Q: A histidine sits midway along the helix at this site on the target, a DUF1876 domain-containing protein. The binder is an 85-residue helical minibinder.

Target: MIATEEWSVTIYIDEREDRTHAEARLHRQHQPEVRANGLARRNPQDSNVPRIGAELAASRALSQLAHQLLDDSIADVEQATGEPAYFHG

Starting binder: SEIKKEYDRLEKLYDQQLEETAEKWKNASPDKFLSAMLKLFDKIVFSLADRLYNAKSKEEIQLAIRLIKKFRKARQAVINDFDAQ

Folding the sequences together gives this model.
């Protein structure tokens, strides 16, 4: 039987007059929750900007999350390249 | 080595692109400046991640990881500056 692993991401949006904040929360089996944040600031010259702030903040939060996952992959690669079993004939 | 020379060239190219983008957008709103810098940083970091995945030697793996860490750190510094404004 092949084991499967399910991951989920929930994005929480907090929209205020001058900025939007997004927090992405990643849940992985057998690992702590990862949280990543994104911020979008309202440009004073963009007085009528519906939902663009939420989309931008969420995009930035997801980008941060992607980079944290890349860090995990790099740490795993660093561990594997140091192991003696790497030289099996 | 030939692979080290290639990665030194990539590093210089990416540093130059980042400097040029920062100069181009230095007078834009903070939000537009951040968007421009993040777009370039993400292209750089994920291009290097692709090279890491396809690396053929331990030397190339180590070179790719070093550059990824460098540009991830630089990217975070730009984000921290934005958040502090």

How are its mutations judged?

A: Each round is compared with the parent sequence, the best design so far. All outcomes are predictions drawn from modeled target-binder complexes, not measurements.

Q: What does Val45Ile/Arg72Gln do?

A: The binder's Val45 and Arg72 both lie against target His67; Arg72 also hydrogen-bonds to it and forms a salt bridge with target Asp71. The pair is predicted to boost binding greatly and becomes the parent sequence. Ile45 keeps its contact, while Gln72 hydrogen-bonds to both target residues. A shorter polar side chain may fit better here, though neither mutation is tested alone.

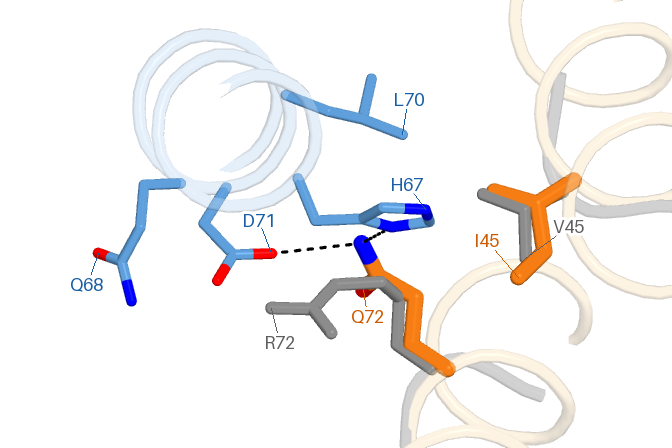
Arg72Gln/Val45Ile near target His67 and Asp71, with old side chains gray, new ones orange and target residues blue. Here and below, any dashes link polar atoms that lie close in one sampled model; the text goes by what most predictions agree on, which may be fewer bonds.

Q: And Ile45Val/Phe82Tyr/Ala84Ser?

A: Ile45 touches target His67, Phe82 rests on the target strand at Leu39 and Arg41, and Ala84 has no steady partner. This scores above the parent sequence, and all three carry forward. Val45 still meets His67, and Ser84 grazes Arg41. Tyr82 keeps the packing and adds hydrogen bonds to target Arg60 and the Arg41 backbone, plausibly through its hydroxyl, although binder Asp31 loses its bond to that backbone.

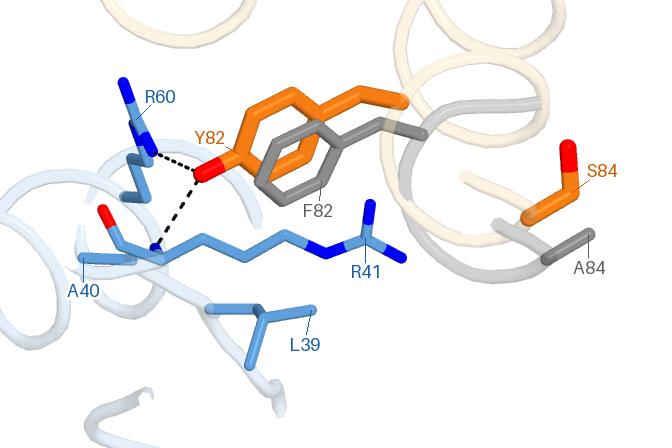
Phe82Tyr/Ala84Ser beside target Leu39, Arg41 and Arg60.

Q: What about Leu38Phe/Leu52Ile/Gln72Met?

A: Leu38 leans on target Arg60, Leu52 brushes target Ile74, and Gln72 bonds to target His67 and Asp71. The set is computed to be strongly unfavorable. Phe38 additionally reaches target Ser63 and Ile52 changes little, but Met72 merely rests on His67, so lost hydrogen bonds may contribute.

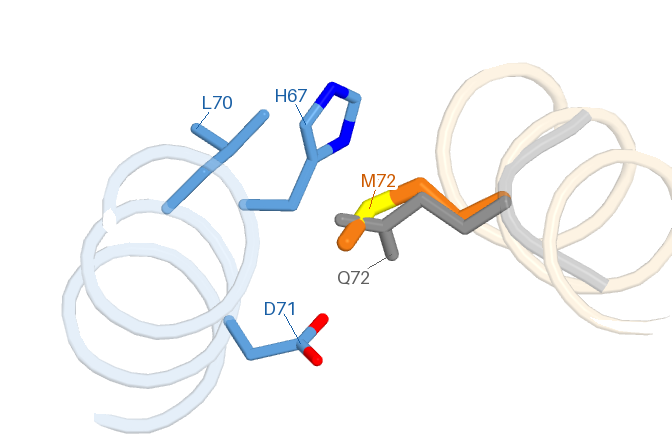
Gln72Met beside target His67 and Asp71.

Q: How does Ser35Arg/Ala49Phe fare?

A: Ser35 hydrogen-bonds to target Arg60, and Ala49 sits against target Leu70. The variant scores far below the parent sequence and has no reliable placement on the target. Charge repulsion from Arg60 or crowding at Leu70 could be responsible.

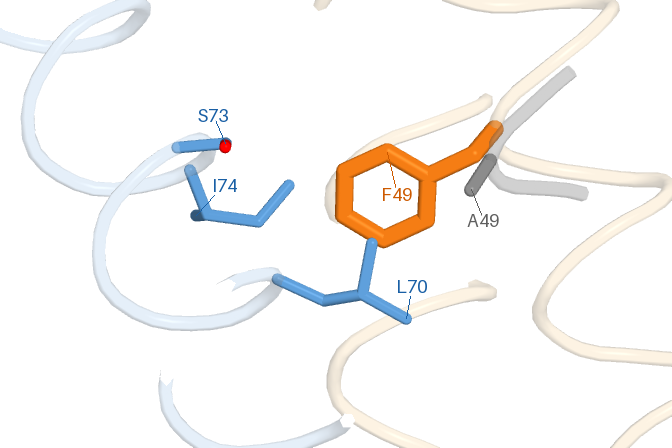
Ala49Phe with target Leu70, Ser73 and Ile74.

Q: What comes of Arg75Gln/Tyr82Asp/Asp83Tyr?

A: Arg75 hydrogen-bonds to target Ser63, Gln64 and His67. Tyr82 links the target's strand to its Arg60, and Asp83's backbone bonds to target Arg41. These mutations are predicted to diminish binding sharply. Gln75 reaches only His67, and Asp82 lacks the ring's packing. Asp82's new salt bridge to Arg41 and Tyr83's contacts with target Leu39 apparently cannot compensate.

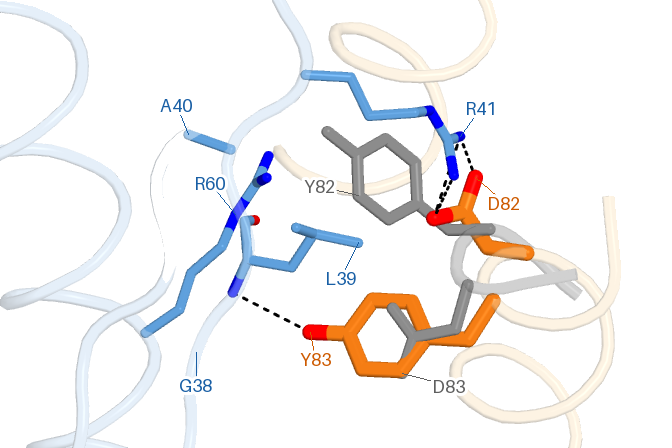
Tyr82Asp/Asp83Tyr near target Leu39, Arg41 and Arg60.

Q: And Ser29Asn/Ser35Ala/Arg75Glu?

A: Ser29, in a loop, skims target Asn43; Ser35 bonds to target Arg60; Arg75 has its three partners. The result scores well below the parent sequence. Asn29 gains a hydrogen bond to Asn43, but Ala35 cannot bond to Arg60, and Glu75 retains only target His67. Binder Asp31 also loses Arg60, while binder Asp83 picks it up. The thinner polar network is the likely cost.

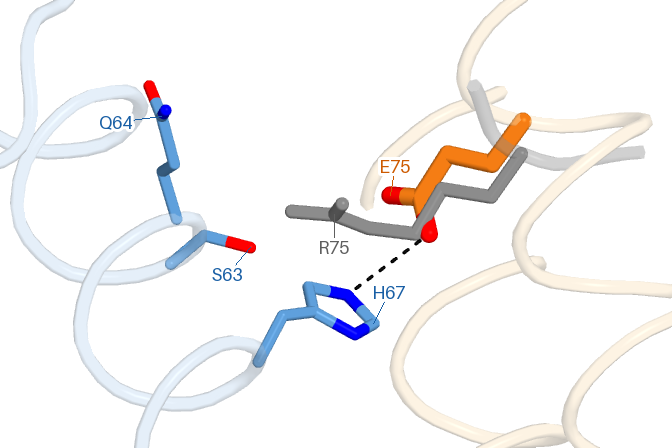
Glu75 from Arg75Glu beside target Ser63, Gln64 and His67.

Q: What happens with Ala49Ser/Gln85Met?

A: Ala49 contacts target Leu70, and the backbone of terminal Gln85 bonds to target Arg41. Predicted binding is essentially unchanged, so the parent sequence stays. Ser49 still fits against Leu70, presumably because it is small. Met85 only grazes Arg41, suggesting that bond is dispensable.

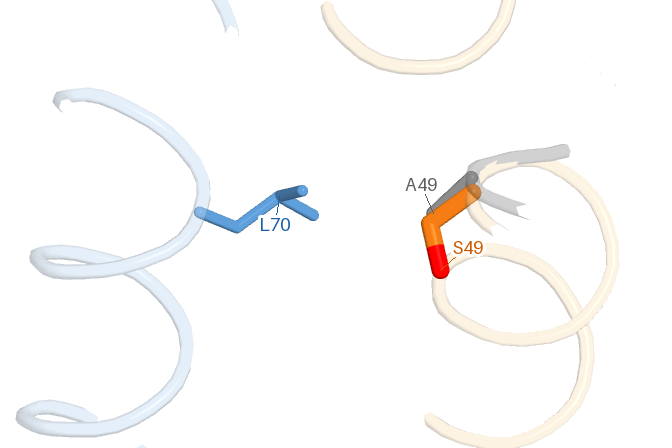
Ala49Ser next to target Leu70.

Q: How about Gln16Asp/Leu34Phe/Gln62Lys?

A: Only Leu34 has a steady partner, target Arg60. The variant scores level with the parent sequence and is not kept. Phe34 covers the same arginine, so either hydrophobic side chain seems to serve, and Asp16 and Lys62 stay clear of the target.

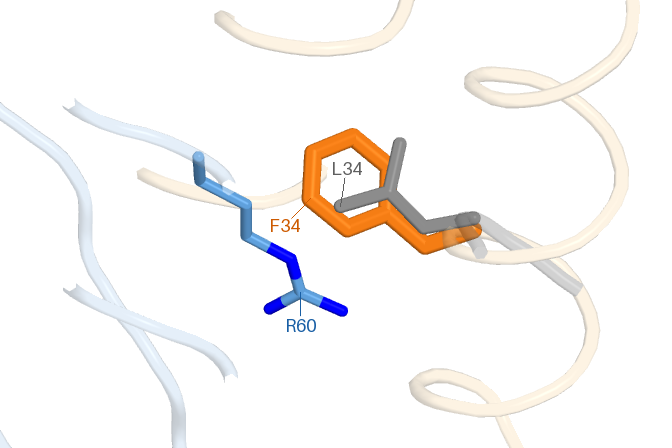
Leu34Phe against target Arg60.

Q: What does Leu38Gly/Phe46Leu/Ile65Val do?

A: Leu38 touches target Arg60, Phe46 spans target Ala66, His67 and Leu70, and Ile65 meets target Ile74. Together they are computed to be highly unfavorable. Val65 holds its contact, but Gly38 and Leu46 lose theirs. Smaller side chains probably leave gaps, and glycine may also loosen the binder's second helix.

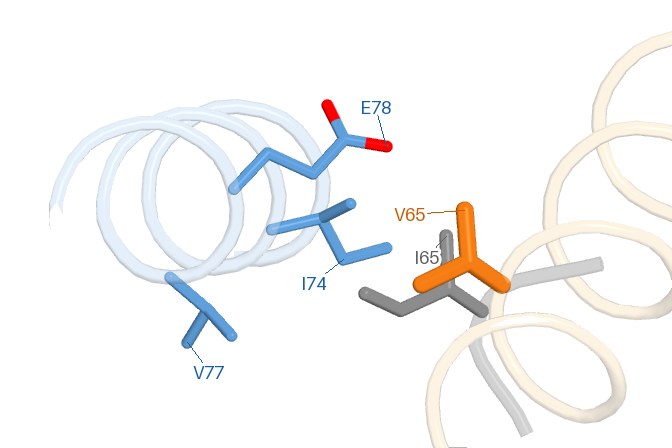
Ile65Val near target Ile74, Val77 and Glu78.

Q: And Ser29Lys/Ile79Ala/Asp83Arg?

A: Ser29 and Ile79 lightly touch target Asn43 and Gln64, respectively, and Asp83 has its backbone bond to target Arg41. A steep drop in binding is predicted. Lys29 remains peripheral, Ala79 loses contact, and Arg83 only brushes target Leu39. Such small contact changes hardly explain the drop, though added positive charge near the target's arginines might.

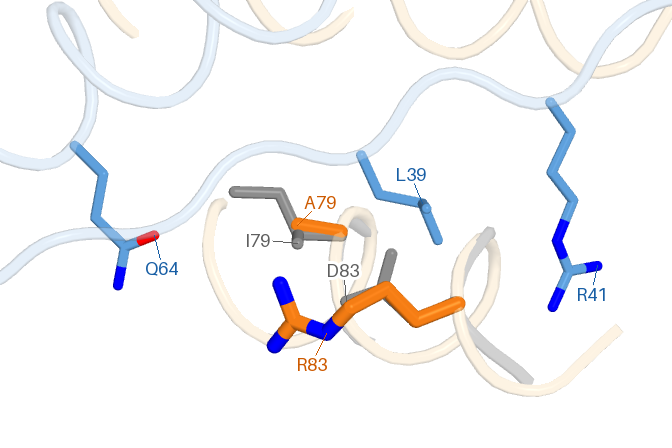
Asp83Arg/Ile79Ala with target Leu39, Arg41 and Gln64.

Q: What about Leu52Ile/Gln85Glu?

A: Leu52 is at the fringe of target Ile74, and Gln85's backbone bonds to target Arg41. The pair is computed to be neutral and is left behind. Ile52 stays marginal. Glu85 forms a salt bridge with Arg41, perhaps offset by binder Asp83 losing its bond there.

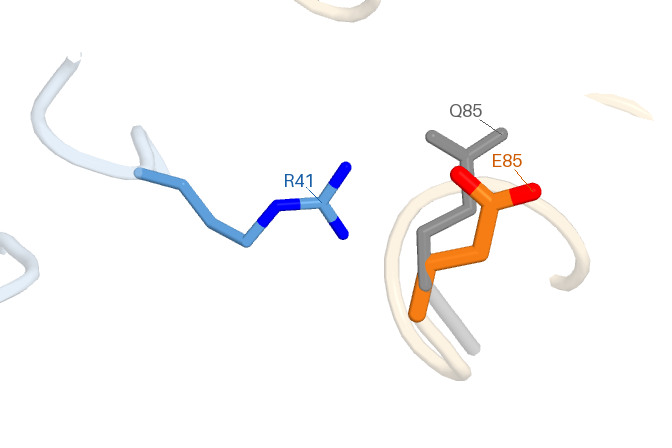
Gln85Glu beside target Arg41.

Q: And Gln62Glu/Tyr82Gln/Gln85Glu?

A: Gln62 has no steady contact, Tyr82 engages target Leu39, Arg41 and Arg60, and Gln85 bonds to Arg41. This scores below the parent sequence. Glu62 stays off the interface, while Gln82 and Glu85 scarcely reach Arg41. Since Gln85Glu is tolerated in the previous round, losing the tyrosine is the likeliest cause.

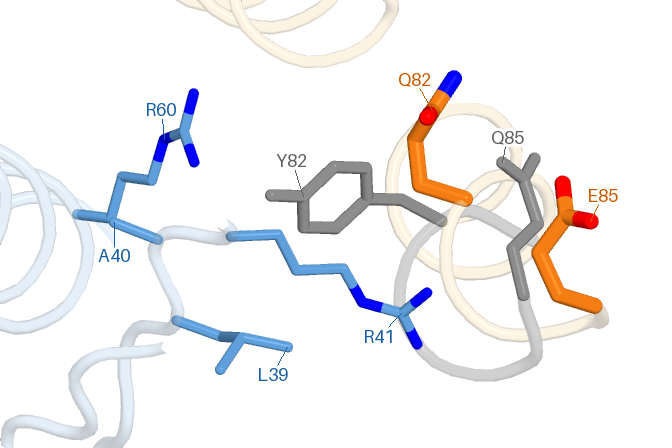
Tyr82Gln/Gln85Glu near target Leu39, Arg41 and Arg60.

Q: How does Asp31Val/Lys69Tyr/Arg75Leu turn out?

A: Asp31 and Lys69 form salt bridges with target Arg60 and Glu78, respectively, and Arg75 bonds to target Ser63, Gln64 and His67. The combination is predicted to diminish binding severely, and its modeled position is uncertain. Removing three charged anchors at once is a plausible reason.

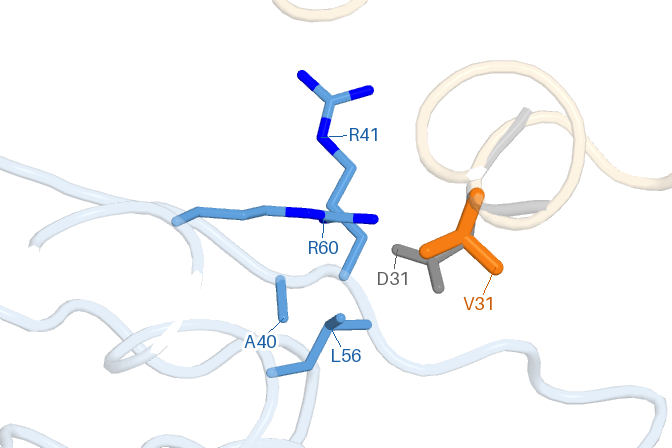
Asp31Val, laid onto the parent sequence's pose, near target Arg41, Leu56 and Arg60.

Q: What of Leu52Ile/Gln72Tyr?

A: Leu52 brushes target Ile74, and Gln72 bridges target His67 and Asp71. The variant scores far below the parent sequence, with no dependable binding arrangement. Leu52Ile is tolerated alongside Gln85Glu, so suspicion falls on Tyr72, whose rigid ring may not fit where glutamine does.

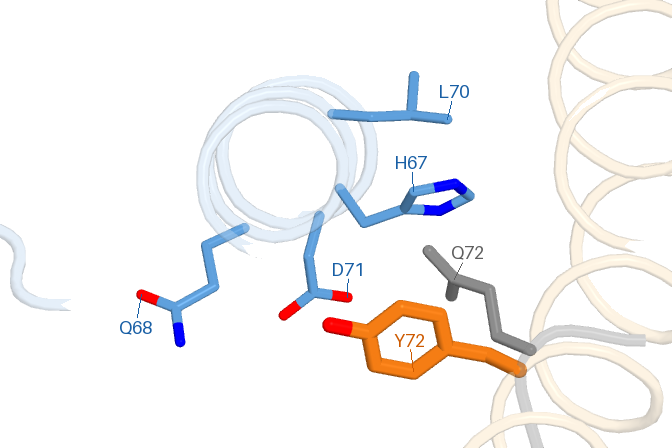
Gln72Tyr with target His67 and Asp71.

Q: And Leu34Phe/Leu38Ile/Phe46Leu?

A: Both leucines flank target Arg60, and Phe46 covers target Ala66, His67 and Leu70. These are computed to be very unfavorable. Phe34 now only skims Arg60, Ile38 grazes target Ser63, and Leu46 again loses steady contact. With Leu34Phe tolerated earlier, poorer packing at 38 and 46 probably matters most.

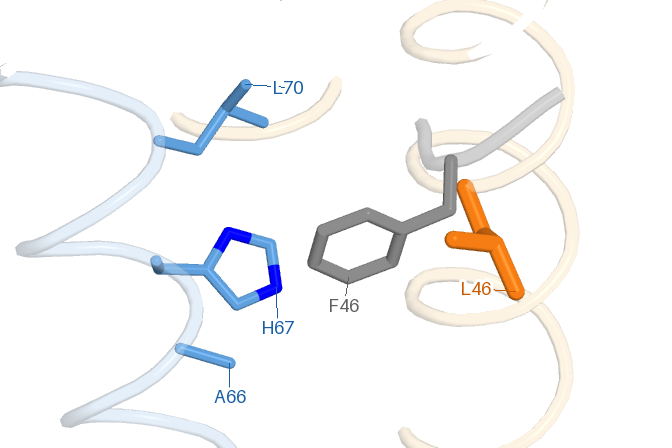
Phe46Leu beside target Ala66, His67 and Leu70.

Q: What does Leu34Lys/Asp42Glu/Ser84Tyr do?

A: Leu34 rests on target Arg60, Asp42 hydrogen-bonds to target Ser63 and His67, and Ser84 grazes target Arg41. The set is predicted to diminish binding markedly. Lys34 puts positive charge beside Arg60, which loses its bond to binder Tyr82. The longer Glu42 keeps only His67, and Tyr84 remains marginal. Repulsion and lost bonds may both contribute.

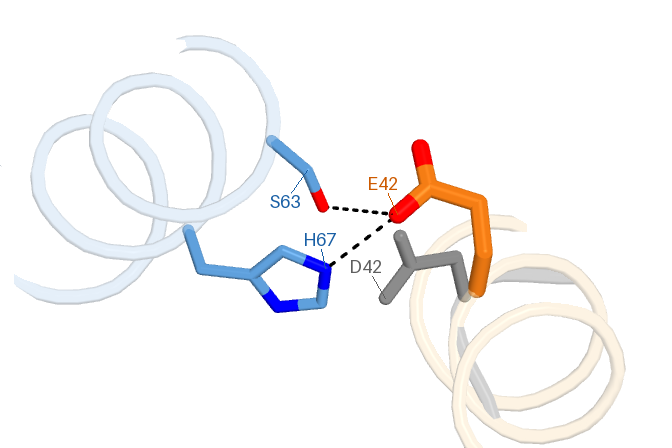
Asp42Glu near target Ser63 and His67.

Q: Which design is best overall?

A: The one from round two, which differs from the start by Arg72Gln/Phe82Tyr/Ala84Ser. It scores far above the start and has a confidently modeled interface.

Final binder: SEIKKEYDRLEKLYDQQLEETAEKWKNASPDKFLSAMLKLFDKIVFSLADRLYNAKSKEEIQLAIRLIKKFQKARQAVINDYDSQ

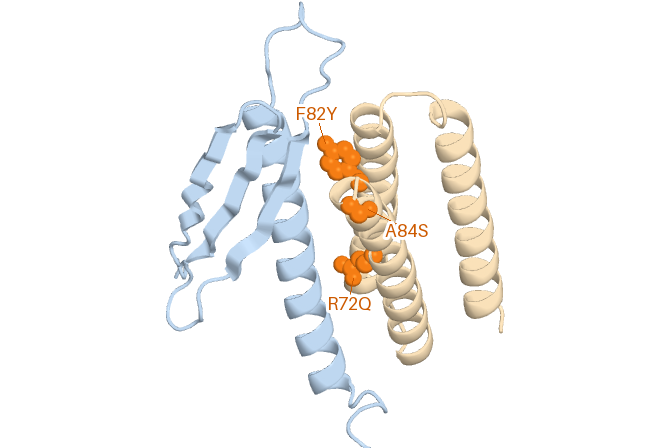
The final complex, target pale blue and binder pale orange, with side chains that differ from the start as orange spheres.

Q: What does this target want from a binder?

A: Around the target's His67, the predictions favor well-fitted polar side chains on the binder: short Asp42, long Arg75 and compact Gln72. Around the target's Arg60, they favor the binder's acidic Asp31, hydrogen-bonding Ser35, Leu38 and a hydrophobic residue at 34, with Tyr82 linking across to the target's strand. Binder Phe46 and a small residue at 49 suit target Leu70. Farther along, binder Ile65 and Ile68 cover target Ile74, and binder Lys69 pairs with target Glu78.

The predictions disfavor new positive charges near the target's arginines, smaller side chains at binder positions 38 and 46, bulky rings at 49 and 72, and loss of Arg75 or the ring at 82. Because mutations always come in groups, each single-position preference remains an inference.